Shaping a helical minibinder against an ABC transporter ATP-binding protein

A phenylalanine projects from a helix of the target, an ABC transporter ATP-binding protein from Actinomycetota, amid a largely hydrophobic patch bordered by loops. All structures and binding outcomes described here come from computation, and none has been measured.

Target sequence: MSRASGDAVVAPTALIACEHVSVSYGEGRAGVTALDAVELAVEPGEKLALWGRSGSGKTTVLHALGGLVAPSEGRVLWKGRDLSSLDAGARGRARARGIAYVFQGSNLLPHFTAFENVAFACAVSAQPDASTTMGVENTPEQLLELVGLGSKLDALPGELSGGEAQRVAIARALAQQPELLLCDEPTGHLDSDTAERVLDLIEGLQREFGFALVTATHDAGVAARAERIVELINGRLVTASLT

Starting binder, 68 residues: MRRRKSKDRDEELRRIIQKIEKHIKELEEELEKSGDDSEDGIQLRFQLIFLMEELEILRRWMRERRRR

The predicted pose of the binder on its target:
């Protein structure tokens, strides 16, 4: 089938997209609708801020994009494939090969050193799909050096400052060689100077490695760092842009 | 010497799996305290899903190495 060339309309190519995504938690009268018919597309390499107040559904959007929650309605397409059509093992493998997540509060495995937290991610991402994996990846040591923690390999999360723990989480995310990095309030628990340094690190890595970046935040200053801002109000997206 | 390095890596991987299993139990207990539909409970549930899916990948890799 050929496209009507006279109109010259070309559909956008998206790295990941929400198509009419709704998410509900609970059942019956106690159920909560967290997302309502969300439409969102992220292009390869794009820097996007998902801006909204606490409770607006920002985290739920990221979880849907990351394949951690199945939508009640609609679908999430990762490079054209519906994530909800995959079983849990296949979904986990898809995430391990392209979608990385940085949680608020770092979410490090508390019984693992900084090295072990990153090494686990390296091992998970090394699972073979030999047809798409070409090269030797950075070692856990190299990834921790990249985020400025080469001297902290043996530290447990409880021995790290909040900023240091977040840098370990970033290194862990990089071990997955992401095409898409999802950041949920990545600096919301940090003082302003530390937050600025962590944001600068994420953006420097984004420039170097070219991944798409989606940052959920309630902070206008953080949102302003993105190329595009979309606002979430009561589970629905509206579009806001910086001019 | 080579045999020692391979055994050390297998032993390290087993320790990693045990630590992950321990943390899963801790998250499950915390989820029971928080309730499934609270904001904290929703966050814990997704941490569990993420971790359990990655553990399955690691367990499969461990089994494949032992077959050699």
């Amino acid at each position: 089938m050929s496209r009507a060339s006279g109109d010259a309309v070309v559909a956008p190519t998206a790295l990941i997209a929400c198509e009419h995504v709704s998410v509900s938690y609970g059942e019956g009268r106690a159920g909560v609708t967290a997302l309502d018919a969300v439409e969102l597309a992220v292009e390869p390499g794009e820097k996007l801020a998902l801006w909204g107040r606490s409770g607006s559904g920002k985290t739920t959007v990221l979880h849907a994009l990351g394949g951690l929650v199945a939508p009640s309605e609609g679908r999430v397409l990762w490079k054209g494939r519906d994530l909800s059509s995959l079983d849990a093992g296949a979904r986990g493998r898809a995430r391990a090969r392209g979608i990385a997540y940085v949680f608020q509060g770092s979410n490090l495995l508390p019984h693992f050193t900084a090295f072990e937290n990153v090494a686990f991610a390296c091992a998970v991402s090394a699972q073979p799909d030999a047809s798409t994996t070409m090269g030797v990846e950075n070692t856990p040591e190299q990834l921790l050096e990249l985020v400025g923690l080469g001297s902290k390999l043996d530290a447990l999360p409880g021995e790290l400052s909040g900023g240091e723990a977040q840098r370990v989480a970033i290194a862990r995310a990089l071990a997955q060689q992401p095409e898409l990095l999802l950041c949920d309030e990545p600096t919301g628990h940090l003082d302003s100077d530390t937050a600025e340094r962590v944001l600068d690190l994420i953006e420097g890595l984004q420039r170097e490695f070219g991944f798409a970046l989606v940052t959920a935040t309630h902070d206008a200053g953080v949102a302003a760092r993105a190329e595009r801002i979309v606002e979430l109000i009561n589970g629905r997206l509206v579009t806001a842009s910086l001019t | 010497m080579r045999r020692r390095k391979s055994k050390d890596r297998d032993e390290e991987l087993r320790r990693i799996i045990q630590k992950i299993e321990k943390h899963i139990k801790e998250l499950e207990e915390e989820l029971e305290k928080s309730g499934d539909d609270s904001e904290d409970g929703i966050q814990l549930r997704f941490q569990l899903i993420f971790l359990m899916e990655e553990l399955e990948i690691l367990r499969r890799w461990m089994r494949e190495r032992r077959r050699r």

That phenylalanine is target Phe120, and both binder helices reach it. The first helix also runs along target residues Leu109 to Phe112, while the second stretches from target Tyr25 to Val124. Each mutant carries replacements in the binder and is compared with the incumbent, the best design so far.

Q: Can I20L/D37E be regarded as beneficial for engaging the target?

A: No, it is predicted to be inconsequential, and the incumbent stays. In the binder's first helix, Ile20 touches target Phe112 and Phe120, whereas leucine keeps only Phe120. Either acid at loop position 37 merely grazes target Gly26.

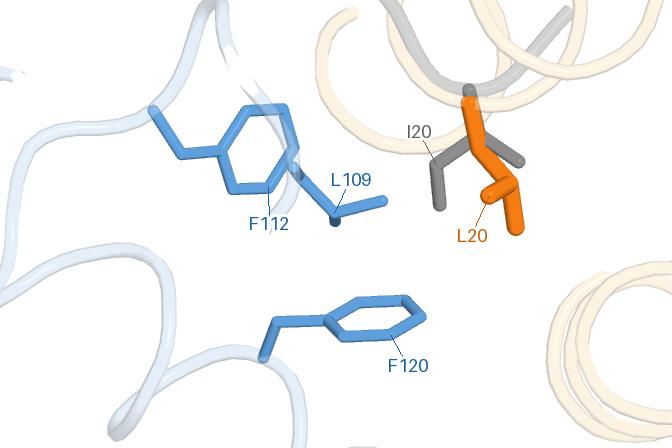
I20L, with the old side chain gray, the new one orange, and target Leu109, Phe112 and Phe120 blue. Here and below, any dashes link polar atoms that lie close in one sampled model; a bond that most other predictions lack is treated as absent in the text.

Q: What consequence does I49T have for binding?

A: Essentially none is predicted, so it is not kept. Both side chains at this second-helix position only brush target Leu68, suggesting that little is at stake. Binder Glu53 gains contact with target Gly92, without evident benefit.

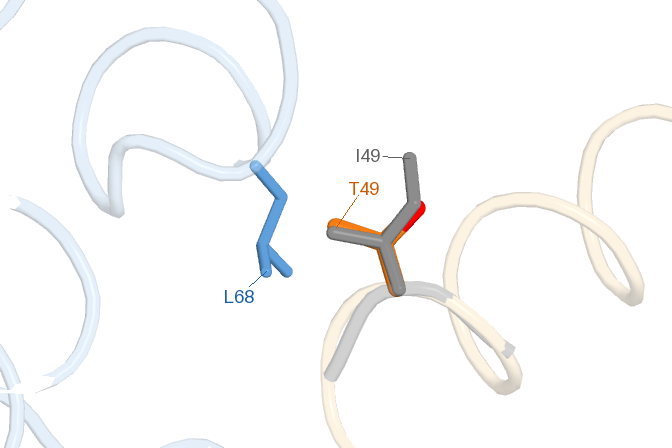
I49T beside target Leu68.

Q: Does the E12K/L58K mutant bind more tightly or more loosely than the incumbent?

A: More loosely, by prediction, and it is dropped. In the incumbent, Glu12 skims target Phe115 and Leu58 rests on target Phe120. The mutant cannot be placed reliably. A charge against Phe120 is a plausible cause, but neither replacement is tested alone.

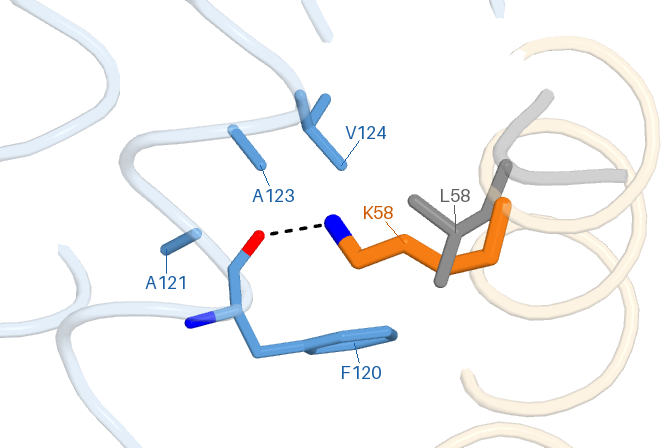
L58K with target Phe120, Ala123 and Val124.

Q: Is E39N/L51K beneficial for engaging the target?

A: No, it is predicted to be detrimental, and the incumbent stands. On the binder's second helix, Glu39 hardly reaches target Gly55, while Leu51 lies against target Leu109. The mutant's position is again uncertain, so harm from putting lysine on a hydrophobic surface is only an inference.

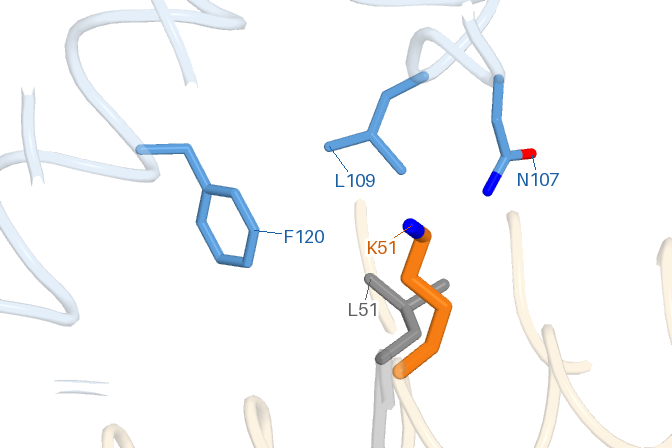
L51K with target Asn107, Leu109 and Phe120.

Q: What does I20A/F46V do to binding?

A: Predicted binding becomes much stronger, and this mutant is the new incumbent. Binder Ala20 keeps target Phe120 but gives up packing against Phe112. On the second helix, Val46 retains target His63 and Leu68 while shedding Tyr25 and Val69. Binder Leu51 now reaches target Phe120. Smaller side chains may let the helices settle better, though the credit cannot be divided between them.

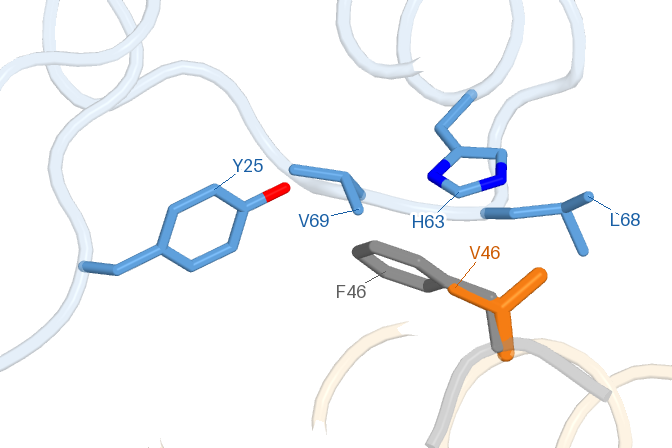
F46V with target Tyr25, His63, Leu68 and Val69.

Q: Can E12L be counted as beneficial?

A: Yes, it is predicted to help, and it is carried forward. Binder Glu12 has no stable partner, whereas leucine lies against target Phe115, probably a better match for that nonpolar ring. Further along the first helix, Arg15 gains a salt bridge to target Glu116, and Ile16 meets target Ala119.

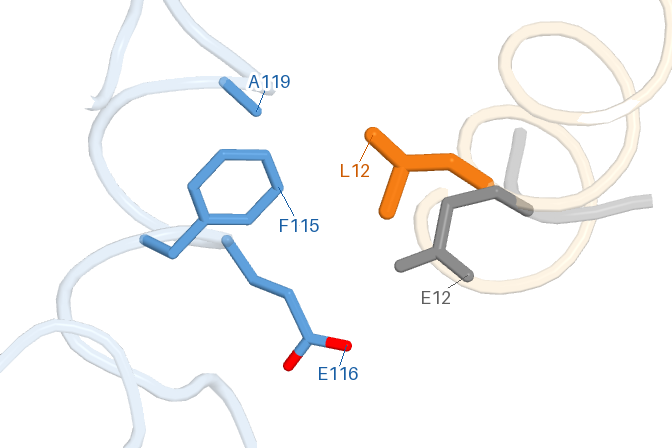
E12L with target Phe115, Glu116 and Ala119.

Q: What consequence does I16V/A20W have for binding?

A: Computed binding becomes much weaker, and the mutant is discarded. In the incumbent, Ile16 nestles among target Phe112, Ala119 and Phe120, and Ala20 just grazes Phe112. No dependable bound arrangement emerges for the mutant. Tryptophan may be too bulky here, valine may leave a gap, or both.

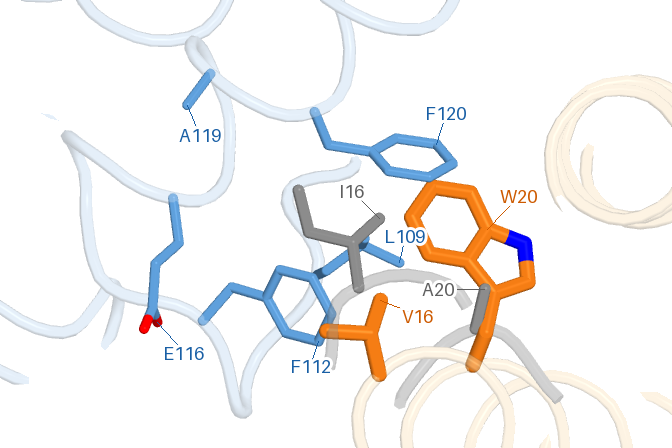
I16V/A20W with target Leu109, Phe112, Ala119 and Phe120.

Q: Does F50M/W61K bind more tightly or more loosely than the incumbent?

A: More tightly, as modelled, and it becomes the incumbent. Binder Met50 touches target Leu68 and Phe103, just as phenylalanine does. Late in the second helix, Trp61 leans on target Pro128, whereas lysine hydrogen-bonds to the backbone of target Ala123, Val124 and Ala126. Carbonyls exposed at a helix end suit a positive amine, which may explain the gain, although Met50 could contribute. The binder also loses Asp37's hydrogen bond to the target Gly26 backbone and Ile57's contact with target Gly92.

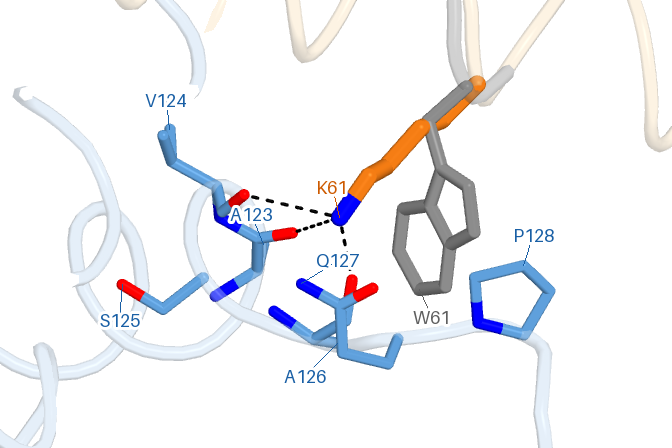
W61K with target Ala123, Val124, Ala126 and Pro128.

Q: Is M1S/Q43F beneficial for engaging the target?

A: No, it is predicted to make little difference and is not adopted. Binder position 1 has no lasting contact either way. On the second helix, Gln43 skims target Thr59, His63 and Phe103, while phenylalanine settles against Phe103. Binder Gln47 meanwhile loses its packing against target Asn107.

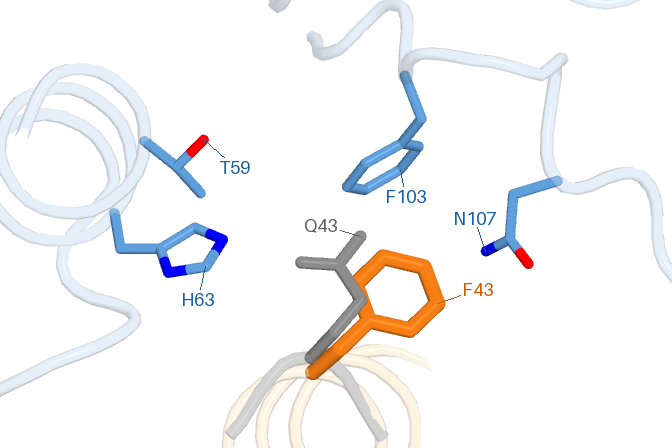
Q43F with target Thr59, His63, Phe103 and Asn107.

Q: What effect does M1S/E64I have on binding?

A: Predicted binding is about unchanged, and the incumbent remains. Neither the binder's first residue nor position 64, near the end of its second helix, holds on to the target before or after.

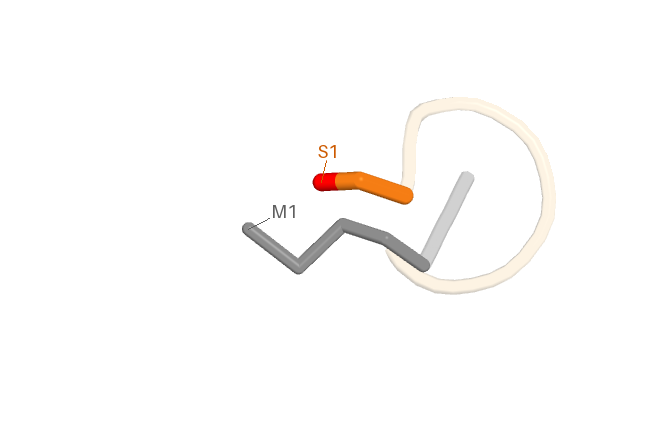
M1S, with no target residue close enough to draw.

Q: Does the Q47F mutant bind more tightly or more loosely?

A: More loosely in the prediction, so it is set aside. Binder Gln47, on the second helix, touches and hydrogen-bonds to target Asn107. Phenylalanine spreads across target Phe103, Asn107 and Leu109 but cannot make that bond. Pairing the amides appears to be worth more than the extra packing.

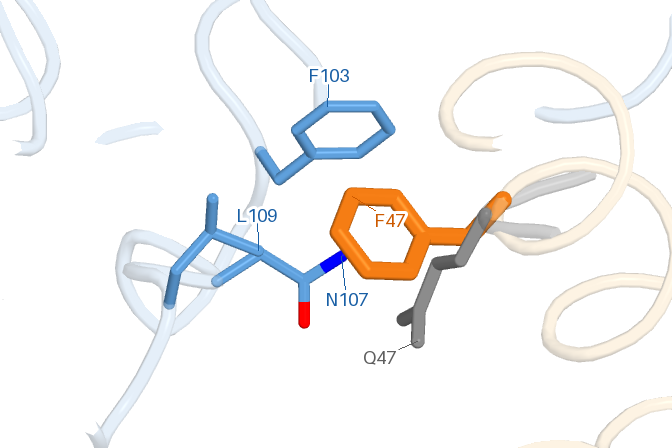
Q47F with target Phe103, Asn107 and Leu109.

Q: Can Q47F/E54Y be regarded as beneficial?

A: No, it is predicted to be detrimental and is not kept. The hydrogen bond to target Asn107 is lost again. Like Glu54, binder Tyr54 touches target Phe120 and Val124, and it adds contact with target Ala96 and a hydrogen bond to Gln176. Binder Leu58 gains target Ala123 and Val124. These additions apparently fail to offset Q47F.

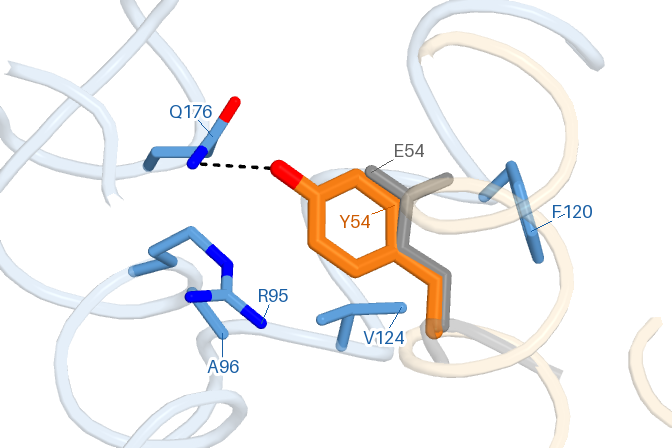
E54Y with target Ala96, Phe120, Val124 and Gln176.

Q: What consequence does Q43F have by itself?

A: Modelled binding stays about the same, and the binder keeps Gln43. Its light touches on target Thr59, His63 and Phe103 again give way to a ring against Phe103, an aromatic contact that seems to bring no net advantage.

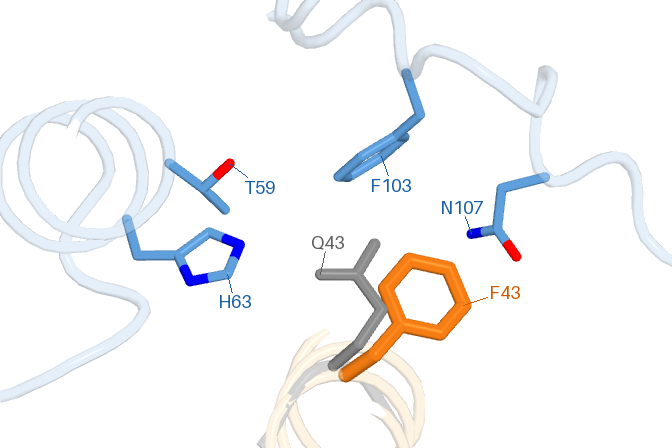
Q43F near target Thr59, His63, Phe103 and Asn107.

Q: Does K19V/K61M bind more tightly or more loosely than the incumbent?

A: Far more loosely, by prediction, and both lysines are retained. In the first helix, Val19 still touches target His111 and Phe112, but lacks lysine's hydrogen bond to the His111 backbone and its salt bridge to target Glu116. Binder Met61 forfeits the backbone hydrogen bonds and only brushes target Ala123. New packing, of binder His23 on target Leu109 and binder Leu58 on target Ala123 and Val124, does not compensate. The polar losses probably explain the drop, though each lysine's share is unknown.

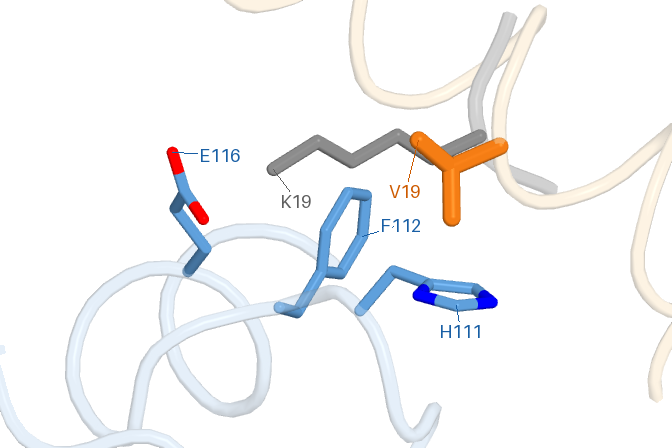
K19V with target His111, Phe112 and Glu116.

Q: Is L51F beneficial for engaging the target?

A: No, it is predicted to be detrimental, and leucine stays. Both side chains meet target Leu109 and Phe120. Binder Ile57 gains target Gly92 and binder Leu58 gains target Ala123, but binder Lys19 stops packing against target His111. The larger ring may shift the binder unfavorably.

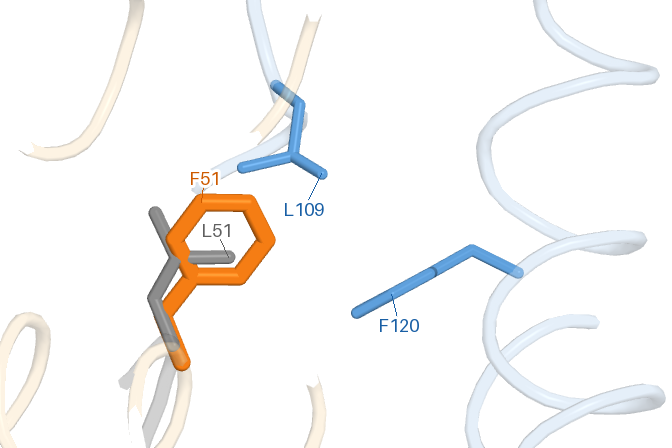
L51F with target Leu109 and Phe120.

The best design overall carries E12L/I20A/F46V/F50M/W61K. It is predicted to bind far better than the starting binder, and its interface is modelled with confidence.

Final sequence: MRRRKSKDRDELLRRIIQKAEKHIKELEEELEKSGDDSEDGIQLRVQLIMLMEELEILRRKMRERRRR

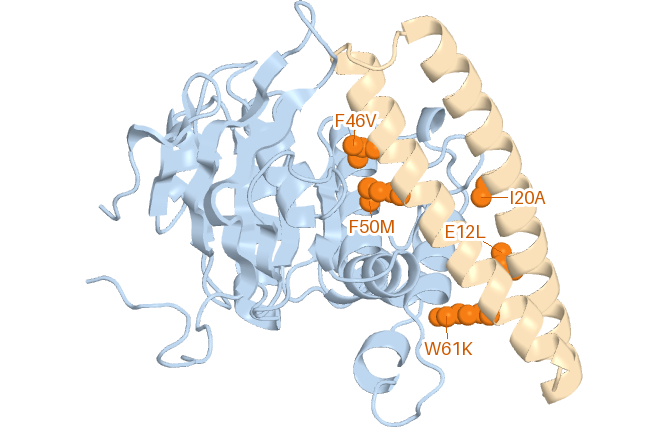
The final complex, with the target pale blue, the binder pale orange and side chains that differ from the start as orange spheres.

For this target, the predictions favor aliphatic side chains at binder positions 12, 16, 51 and 58, covering target Leu109, Phe112, Phe115 and Phe120. They favor small residues at binder positions 20 and 46, taken together, and accept methionine at 50. They also favor specific polar partners: binder Lys19 for target His111 and Glu116, binder Gln47 for target Asn107, and binder Lys61 for the backbone around target Val124.

The predictions disfavor phenylalanine at binder position 47 or 51. On the less direct evidence of paired replacements, they also disfavor lysine at 51 or 58, tryptophan at 20 alongside valine at 16, and hydrophobic substitutes for Lys19 and Lys61. Added packing is expected to be a poor trade here when it costs one of those polar partners.